User: The target is a bacterial GIY-YIG domain-containing protein: MWHVYILKTKNGKLYTGITKDLTRRMRQHNSGNGGRFTRAFGFKKLLYSEIQPTRSHALKRESQIKTWPRNKKLTLVSKSPHPRKNS

The starting nanobody, numbered sequentially along its chain, is: QVQLQESGGGLVQAGGSLRLSCAASGFTVSTYFMGWYRQAPGKEREFVAAILVDGSTLYADSVKGRFTISRDNAKNTVYLQMNSLKPEDTAVYYCAAGRSYYPDGKLYWGQGTQVTVSS

Computed backbone of the complex, before any changes:
């Protein structure tokens, strides 16, 4: 099971990535150990995530989202139904 | 607690059709990733089809155009319509569920239903 996610940096940039463990990956980004992009620009928050059944599907979806303009990424974020932490 | 119960498996001739059902309890199917996986003897369990929370569907290449996943929120049930069945579709089919936004890294699994396609 894979996750495709969009996060926001402290300077407002959007970053798209994939991971097998979303919780661990967000902790890595928050502690400056998530890679060059979030180390350089600072992790602010996770905006969006979705499950993908295979690595291949996750890579395909990641590549698709990376081609989108910023406003299309934000539309996905705003339209995406996801449960609250306690629901 | 999350529970998944598959049904609808059986013996069918090549070219035939079956409809599998996955009745869910302990959660609402529209709020979870819902998928079908299959495992043939001596092979790894493989992805077949999924329906995402936003209603989009995903398929393995080997089943595209022949299989259709759907969901009935009123019955809290997910279906796999399998058409144009081939002997290589013979497997135990498993329903799987996972939380999309708060993933604990775990898929929940049903007990499976046998599908046998004879030539």
């Amino acid at each position: 099971m894979w996750h495709v996610y969009i996060l926001k940096t402290k300077n407002g940039k959007l970053y798209t990535g994939i991971t097998k463990d979303l919780t661990r990956r967000m902790r890595q980004h928050n502690s400056g150990n998530g890679g060059r992009f979030t180390r350089a620009f600072g992790f602010k928050k996770l905006l969006y995530s979705e499950i993908q059944p295979t690595r291949s599907h996750a890579l395909k979806r990641e590549s698709q989202i990376k081609t989108w303009p910023r406003n299309k990424k934000l539309t996905l974020v705003s339209k995406s139904p996801h449960p609250r932490k306690n629901s | 607690q999350v529970q998944l119960q598959e049904s609808g498996g059986g013996l069918v001739q090549a070219g035939g059709s079956l409809r599998l059902s996955c009745a869910a309890s302990g959660f609402t199917v529209s709020t979870y990733f819902m998928g079908w996986y299959r495992q043939a003897p001596g092979k790894e369990r493989e992805f077949v089809a999924a329906i995402l929370v936003d209603g989009s569907t995903l398929y393995a290449d080997s089943v595209k155009g022949r299989f259709t996943i759907s969901r009935d929120n009123a019955k809290n049930t997910v279906y796999l319509q399998m058409n144009s069945l081939k002997p290589e579709d013979t497997a135990v089919y498993y329903c799987a569920a996972g939380r999309s936004y708060y993933p604990d890294g775990k898929l929940y699994w049903g007990q499976g239903t046998q599908v046998t396609v004879s030539s």

Expert: All structures and binding effects here come from computation, not measurement.

User: Is F33N likely to make the binder stickier toward the target?

Expert: No, likely far less sticky. F33, in CDR1, rests against the target's I51, and the asparagine variant has no reliable pose. A small polar amide probably cannot replace the ring against that hydrophobic side chain. The starting design remains the reference.

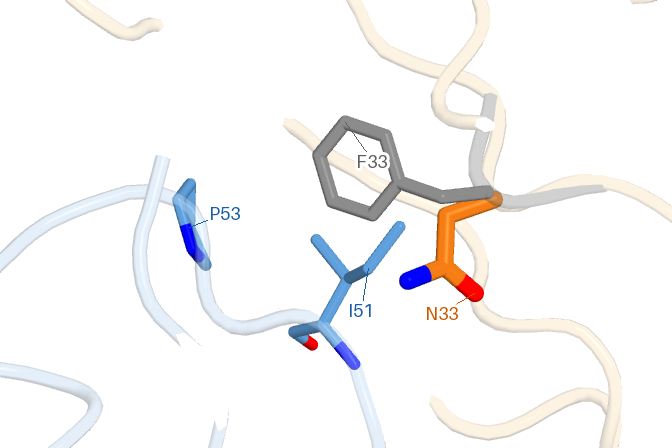
F33N overlaid on the earlier pose near target I51 and P53, with the old side chain gray, the new one orange and target residues blue. The close-ups each come from a single predicted structure, whose polar contacts are dashed; the text goes by what most predictions agree on, which may be fewer bonds.

User: Will the target be bound less tightly after L58E?

Expert: Yes, far less tightly, by prediction. L58, in CDR2, lies against the target's P53 and H57. With glutamate no dependable pose emerges, plausibly because burying a charge there is costly.

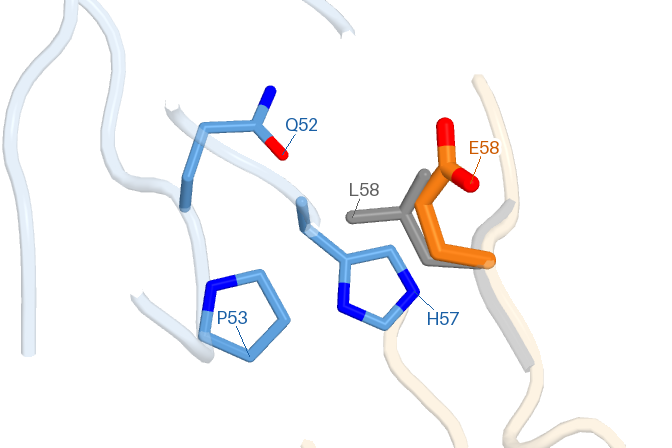
L58E overlaid on the earlier pose, with target Q52, P53 and H57.

User: How should the L58Y variant be ranked against the reference?

Expert: Below it in predicted binding. The variant cannot be placed with confidence, so whether tyrosine keeps leucine's contacts with target P53 and H57 is unclear. Its bulk or its hydroxyl could be responsible.

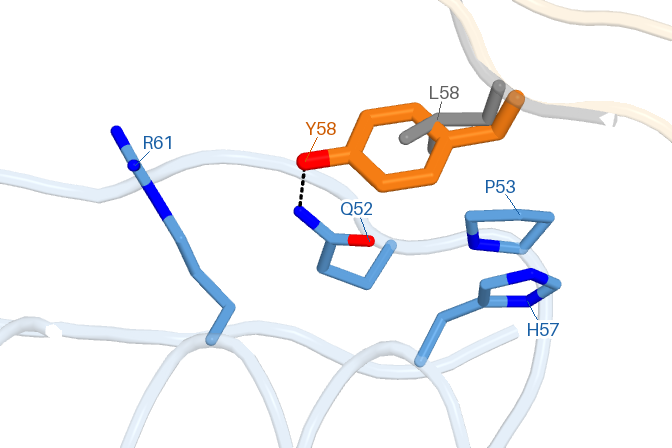
L58Y with target Q52, P53, H57 and R61.

User: Is L58F likely to make the binder stickier?

Expert: No, likely less sticky, and again the pose is uncertain. Phenylalanine lacks the hydroxyl and still loses, suggesting that the target's P53 and H57 suit leucine's shape better than a flat ring.

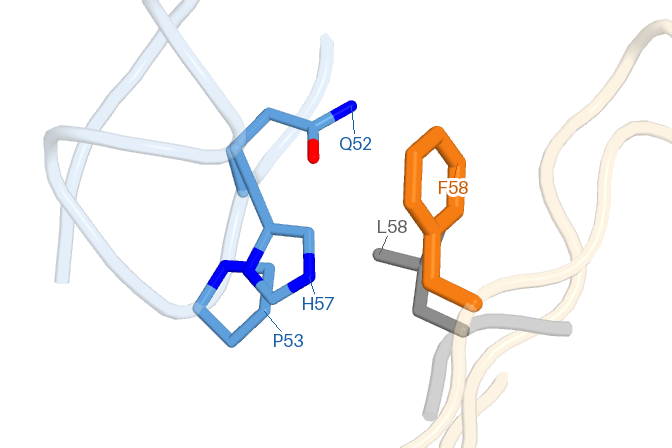
L58F with target Q52, P53 and H57.

User: Will the target be held less tightly after K106L?

Expert: Yes, predicted binding is much weaker. K106, in CDR3, only grazes the target's M1, yet the leucine variant has no trustworthy pose. So slight a contact does not explain the loss.

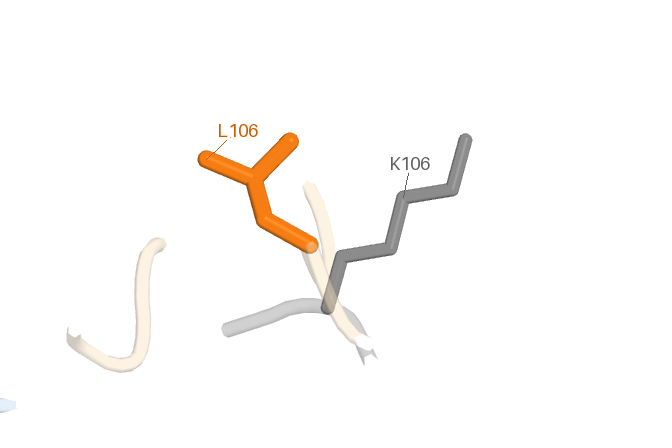
K106L overlaid on the earlier pose, with no target residue close enough to draw.

User: Where does L52W rank against the reference?

Expert: Far below it in computed binding. L52, in CDR2, brushes the target's I51 and Q52, and with tryptophan the binder's placement becomes uncertain. The large indole may not fit.

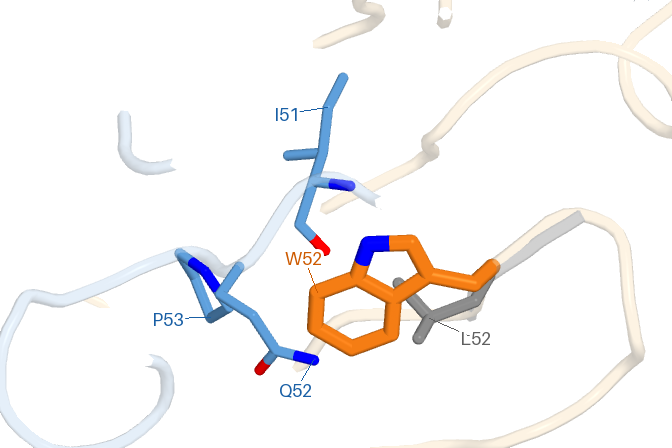
L52W overlaid on the earlier pose, with target I51, Q52 and P53.

User: Is S100T likely to make the binder stickier?

Expert: Yes, likely stickier. Serine at this CDR3 position hardly reaches the target's S49, whereas threonine hydrogen-bonds to the target's S80. Its extra methyl group may help orient the hydroxyl. This variant becomes the reference.

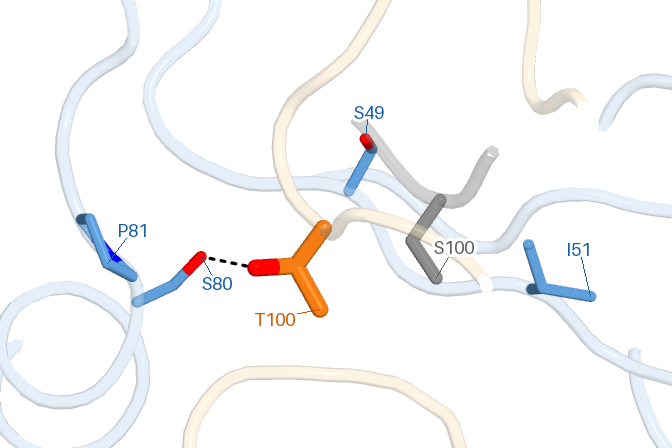
S100T with target S49, I51, S80 and P81.

User: Will the target be bound less tightly after T31V?

Expert: No, more tightly, as modelled. Both residues at this CDR1 position sit against the target's P81. Valine swaps a hydroxyl for a methyl, which probably suits the nonpolar proline ring better. The replacement is carried forward.

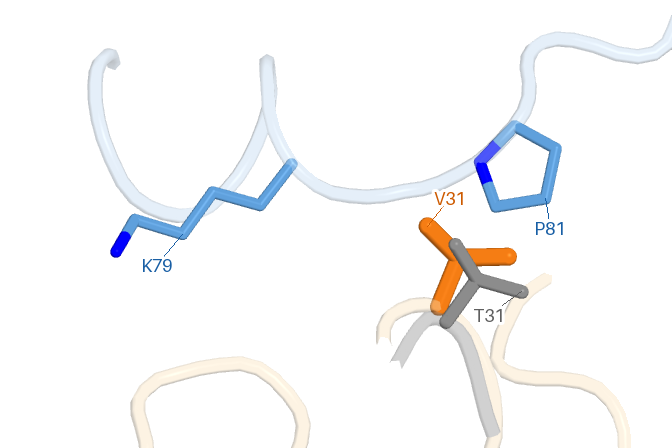
T31V with target K79 and P81.

User: How should L52F be ranked against this reference?

Expert: Far below it in predicted binding. Leucine lightly touches target E50, I51, Q52 and R61, while phenylalanine presses on E50 and R61. Binder Y37, S56 and T57 gain contacts, but binder F33, F47 and V53 lose theirs with target I51, P53 and K79, respectively. As with tryptophan, a ring here seems too bulky for the existing fit.

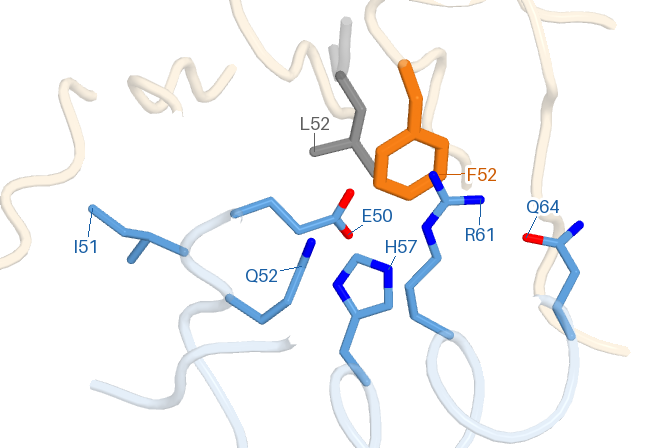
L52F with target E50, I51, Q52, H57, R61 and Q64.

User: Is L58T likely to make the binder stickier?

Expert: No, likely far less sticky, with no convincing pose. Threonine is probably too short and polar to cover target P53 and H57 as leucine does. The rings cost less than threonine or glutamate, suggesting that both hydrophobicity and shape matter.

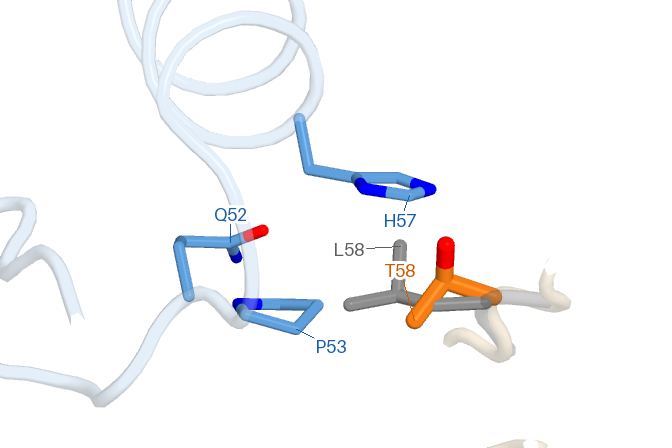
L58T overlaid on the earlier pose, with target Q52, P53 and H57.

User: Will the target be bound less tightly after Y101N?

Expert: No, it is predicted to be bound more tightly. Y101, in CDR3, lies against target L46, L47 and P83 and hydrogen-bonds to L46's backbone. N101 instead pairs backbone to backbone with target S49, bonds further to that residue, and hydrogen-bonds to target H82 and the backbone of P81. Binder T100 gives up its own backbone bonds to S49. The compact amide probably lets the loop settle against the target's strand. This step sets the new reference.

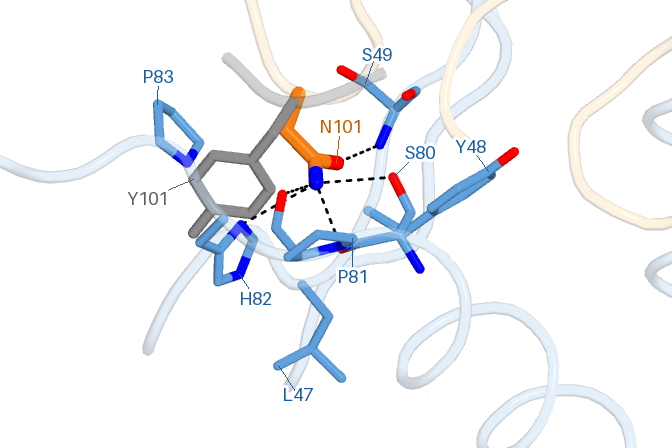
Y101N with target L47, Y48, S49 and S80 through P83.

User: How does S56A rank against the reference?

Expert: Above it in predicted binding, so it is kept. S56, in CDR2, hydrogen-bonds to the target's R61, which alanine only skims. The contacts do not explain the gain, though the bond may not repay the cost of stripping water from the hydroxyl.

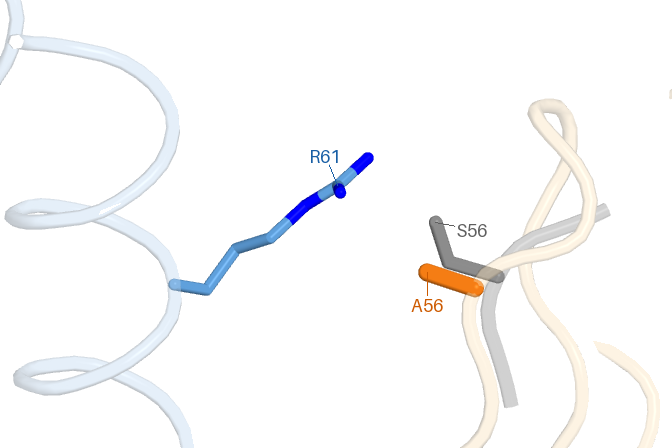
S56A with target R61.

User: Is T100L likely to make the binder stickier?

Expert: No, likely much less sticky. T100 now sits lightly against target Y48, S49, S80 and P81, whereas leucine ends up elsewhere, on target P53. The larger side chain probably cannot fit where threonine does.

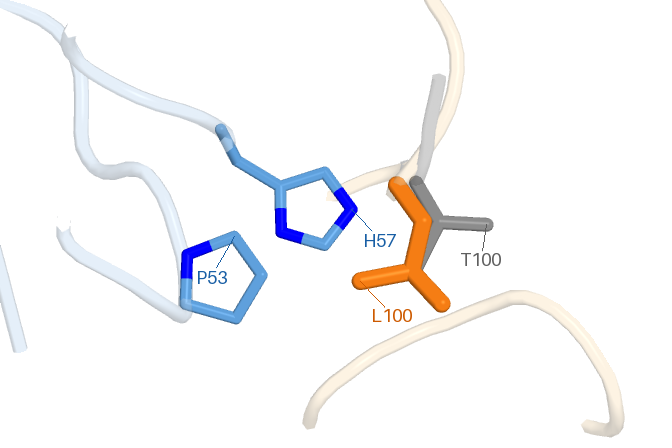
T100L with the old binder overlaid on the new pose, near target P53 and H57.

User: Will the target be held less tightly after Y59W?

Expert: No, about equally tightly, by prediction. This CDR2 residue hydrogen-bonds to the target's H57 through its backbone in both versions, which may be why the ring swap matters little. The reference keeps Y59.

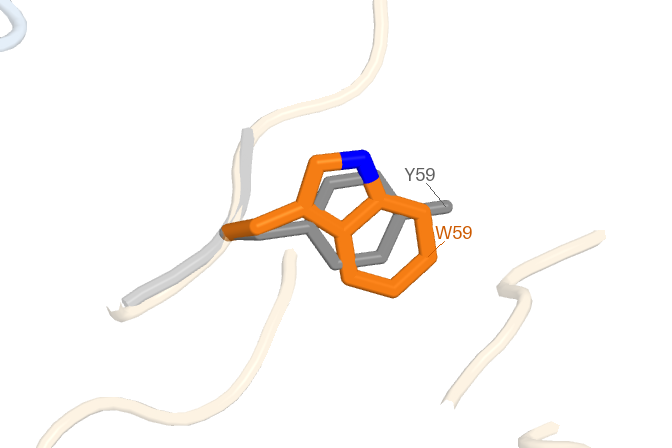
Y59W, with no target residue near enough to draw.

User: How should R99T be ranked against the reference?

Expert: Far below it in modelled binding. Either residue at this CDR3 position just grazes target I51. However, binder N101 loses its hydrogen bonds to target S49, while binder V53 and T100 gain contacts with target Y48 and S49, respectively. Arginine may support the loop shape that N101 needs.

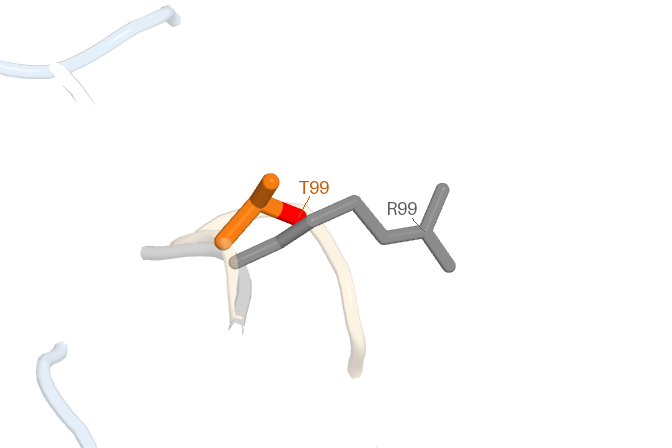
R99T, with no target residue within drawing range.

User: Is D54S likely to make the binder stickier?

Expert: No, likely far less sticky. D54, in CDR2, forms a salt bridge with target R61 and leans on target L76, while serine makes no lasting contact. The pose shifts: binder L52, Y59 and P103 lose their contacts with target R61, H57 and L22, respectively, and new ones from binder F33, V53 and P103 do not compensate. The charge pair probably anchors the binder's orientation.

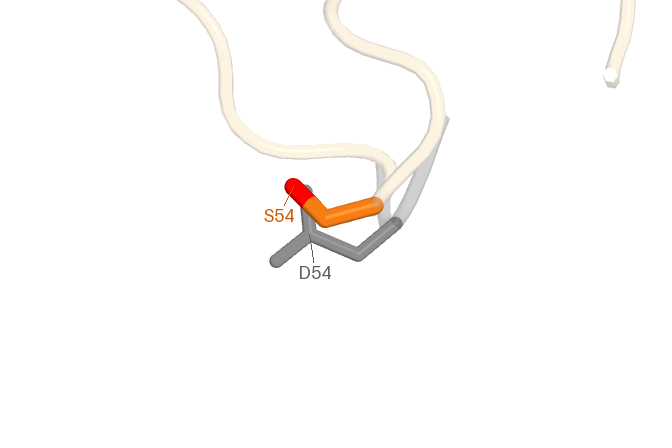
D54S with the old binder overlaid on the new pose and no target residue close enough to draw.

User: Will the target be bound less tightly after G98A?

Expert: No, predicted binding is about equal. In CDR3, alanine rests on target I51, which glycine scarcely reaches. Binder T100 and L107 gain contacts with target Y48 and I51, but binder N101 loses a hydrogen bond to target S80. These changes may cancel, and G98 stays.

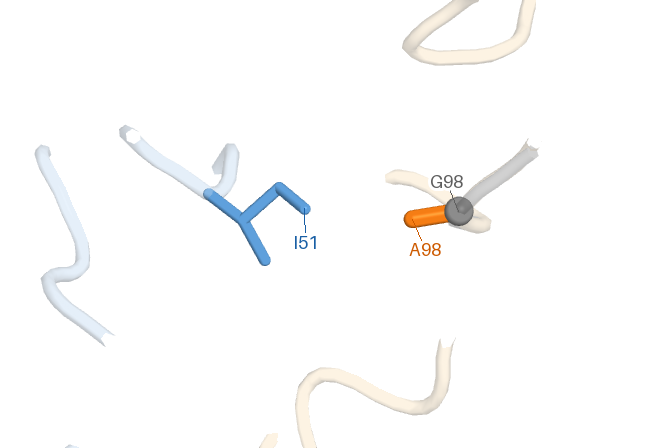
G98A with target I51.

User: Which design ranks best overall?

Expert: The one carrying T31V, S56A, S100T and Y101N. Its predicted binding is far better than the start's, and its interface is modelled with confidence.

Its sequence is: QVQLQESGGGLVQAGGSLRLSCAASGFTVSVYFMGWYRQAPGKEREFVAAILVDGATLYADSVKGRFTISRDNAKNTVYLQMNSLKPEDTAVYYCAAGRTNYPDGKLYWGQGTQVTVSS

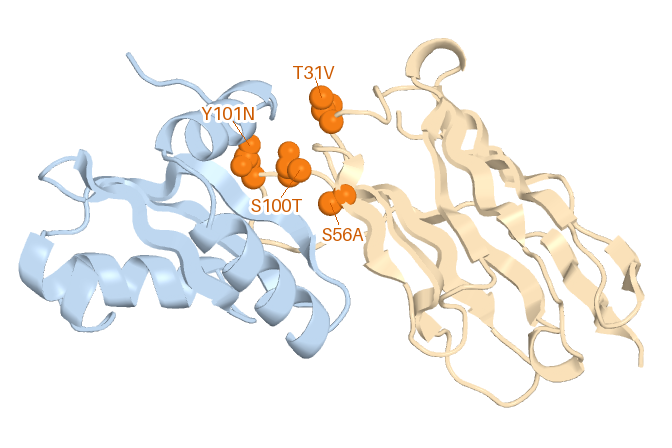
The whole final complex, with the target pale blue, the binder pale orange and side chains that differ from the start as orange spheres.

User: What does this target want from a binder?

Expert: The predictions favor well-fitted hydrophobic side chains: the F33 ring on target I51, L58 on target P53 and H57 alongside framework F47, and V31 on target P81. They also favor specific polar partners, namely an acidic D54 facing target R61 and a compact N101 bonding to the target's strand at S49 and its loop around P81. Small residues suit binder positions 56 and 100, with alanine and threonine preferred.

They disfavor aromatic rings at binder positions 52 and 58, polar replacements at 33 and 58, leucine at 100 and loss of the charge at 54. They also favor keeping the binder's R99 and K106, although neither has much direct contact with the target.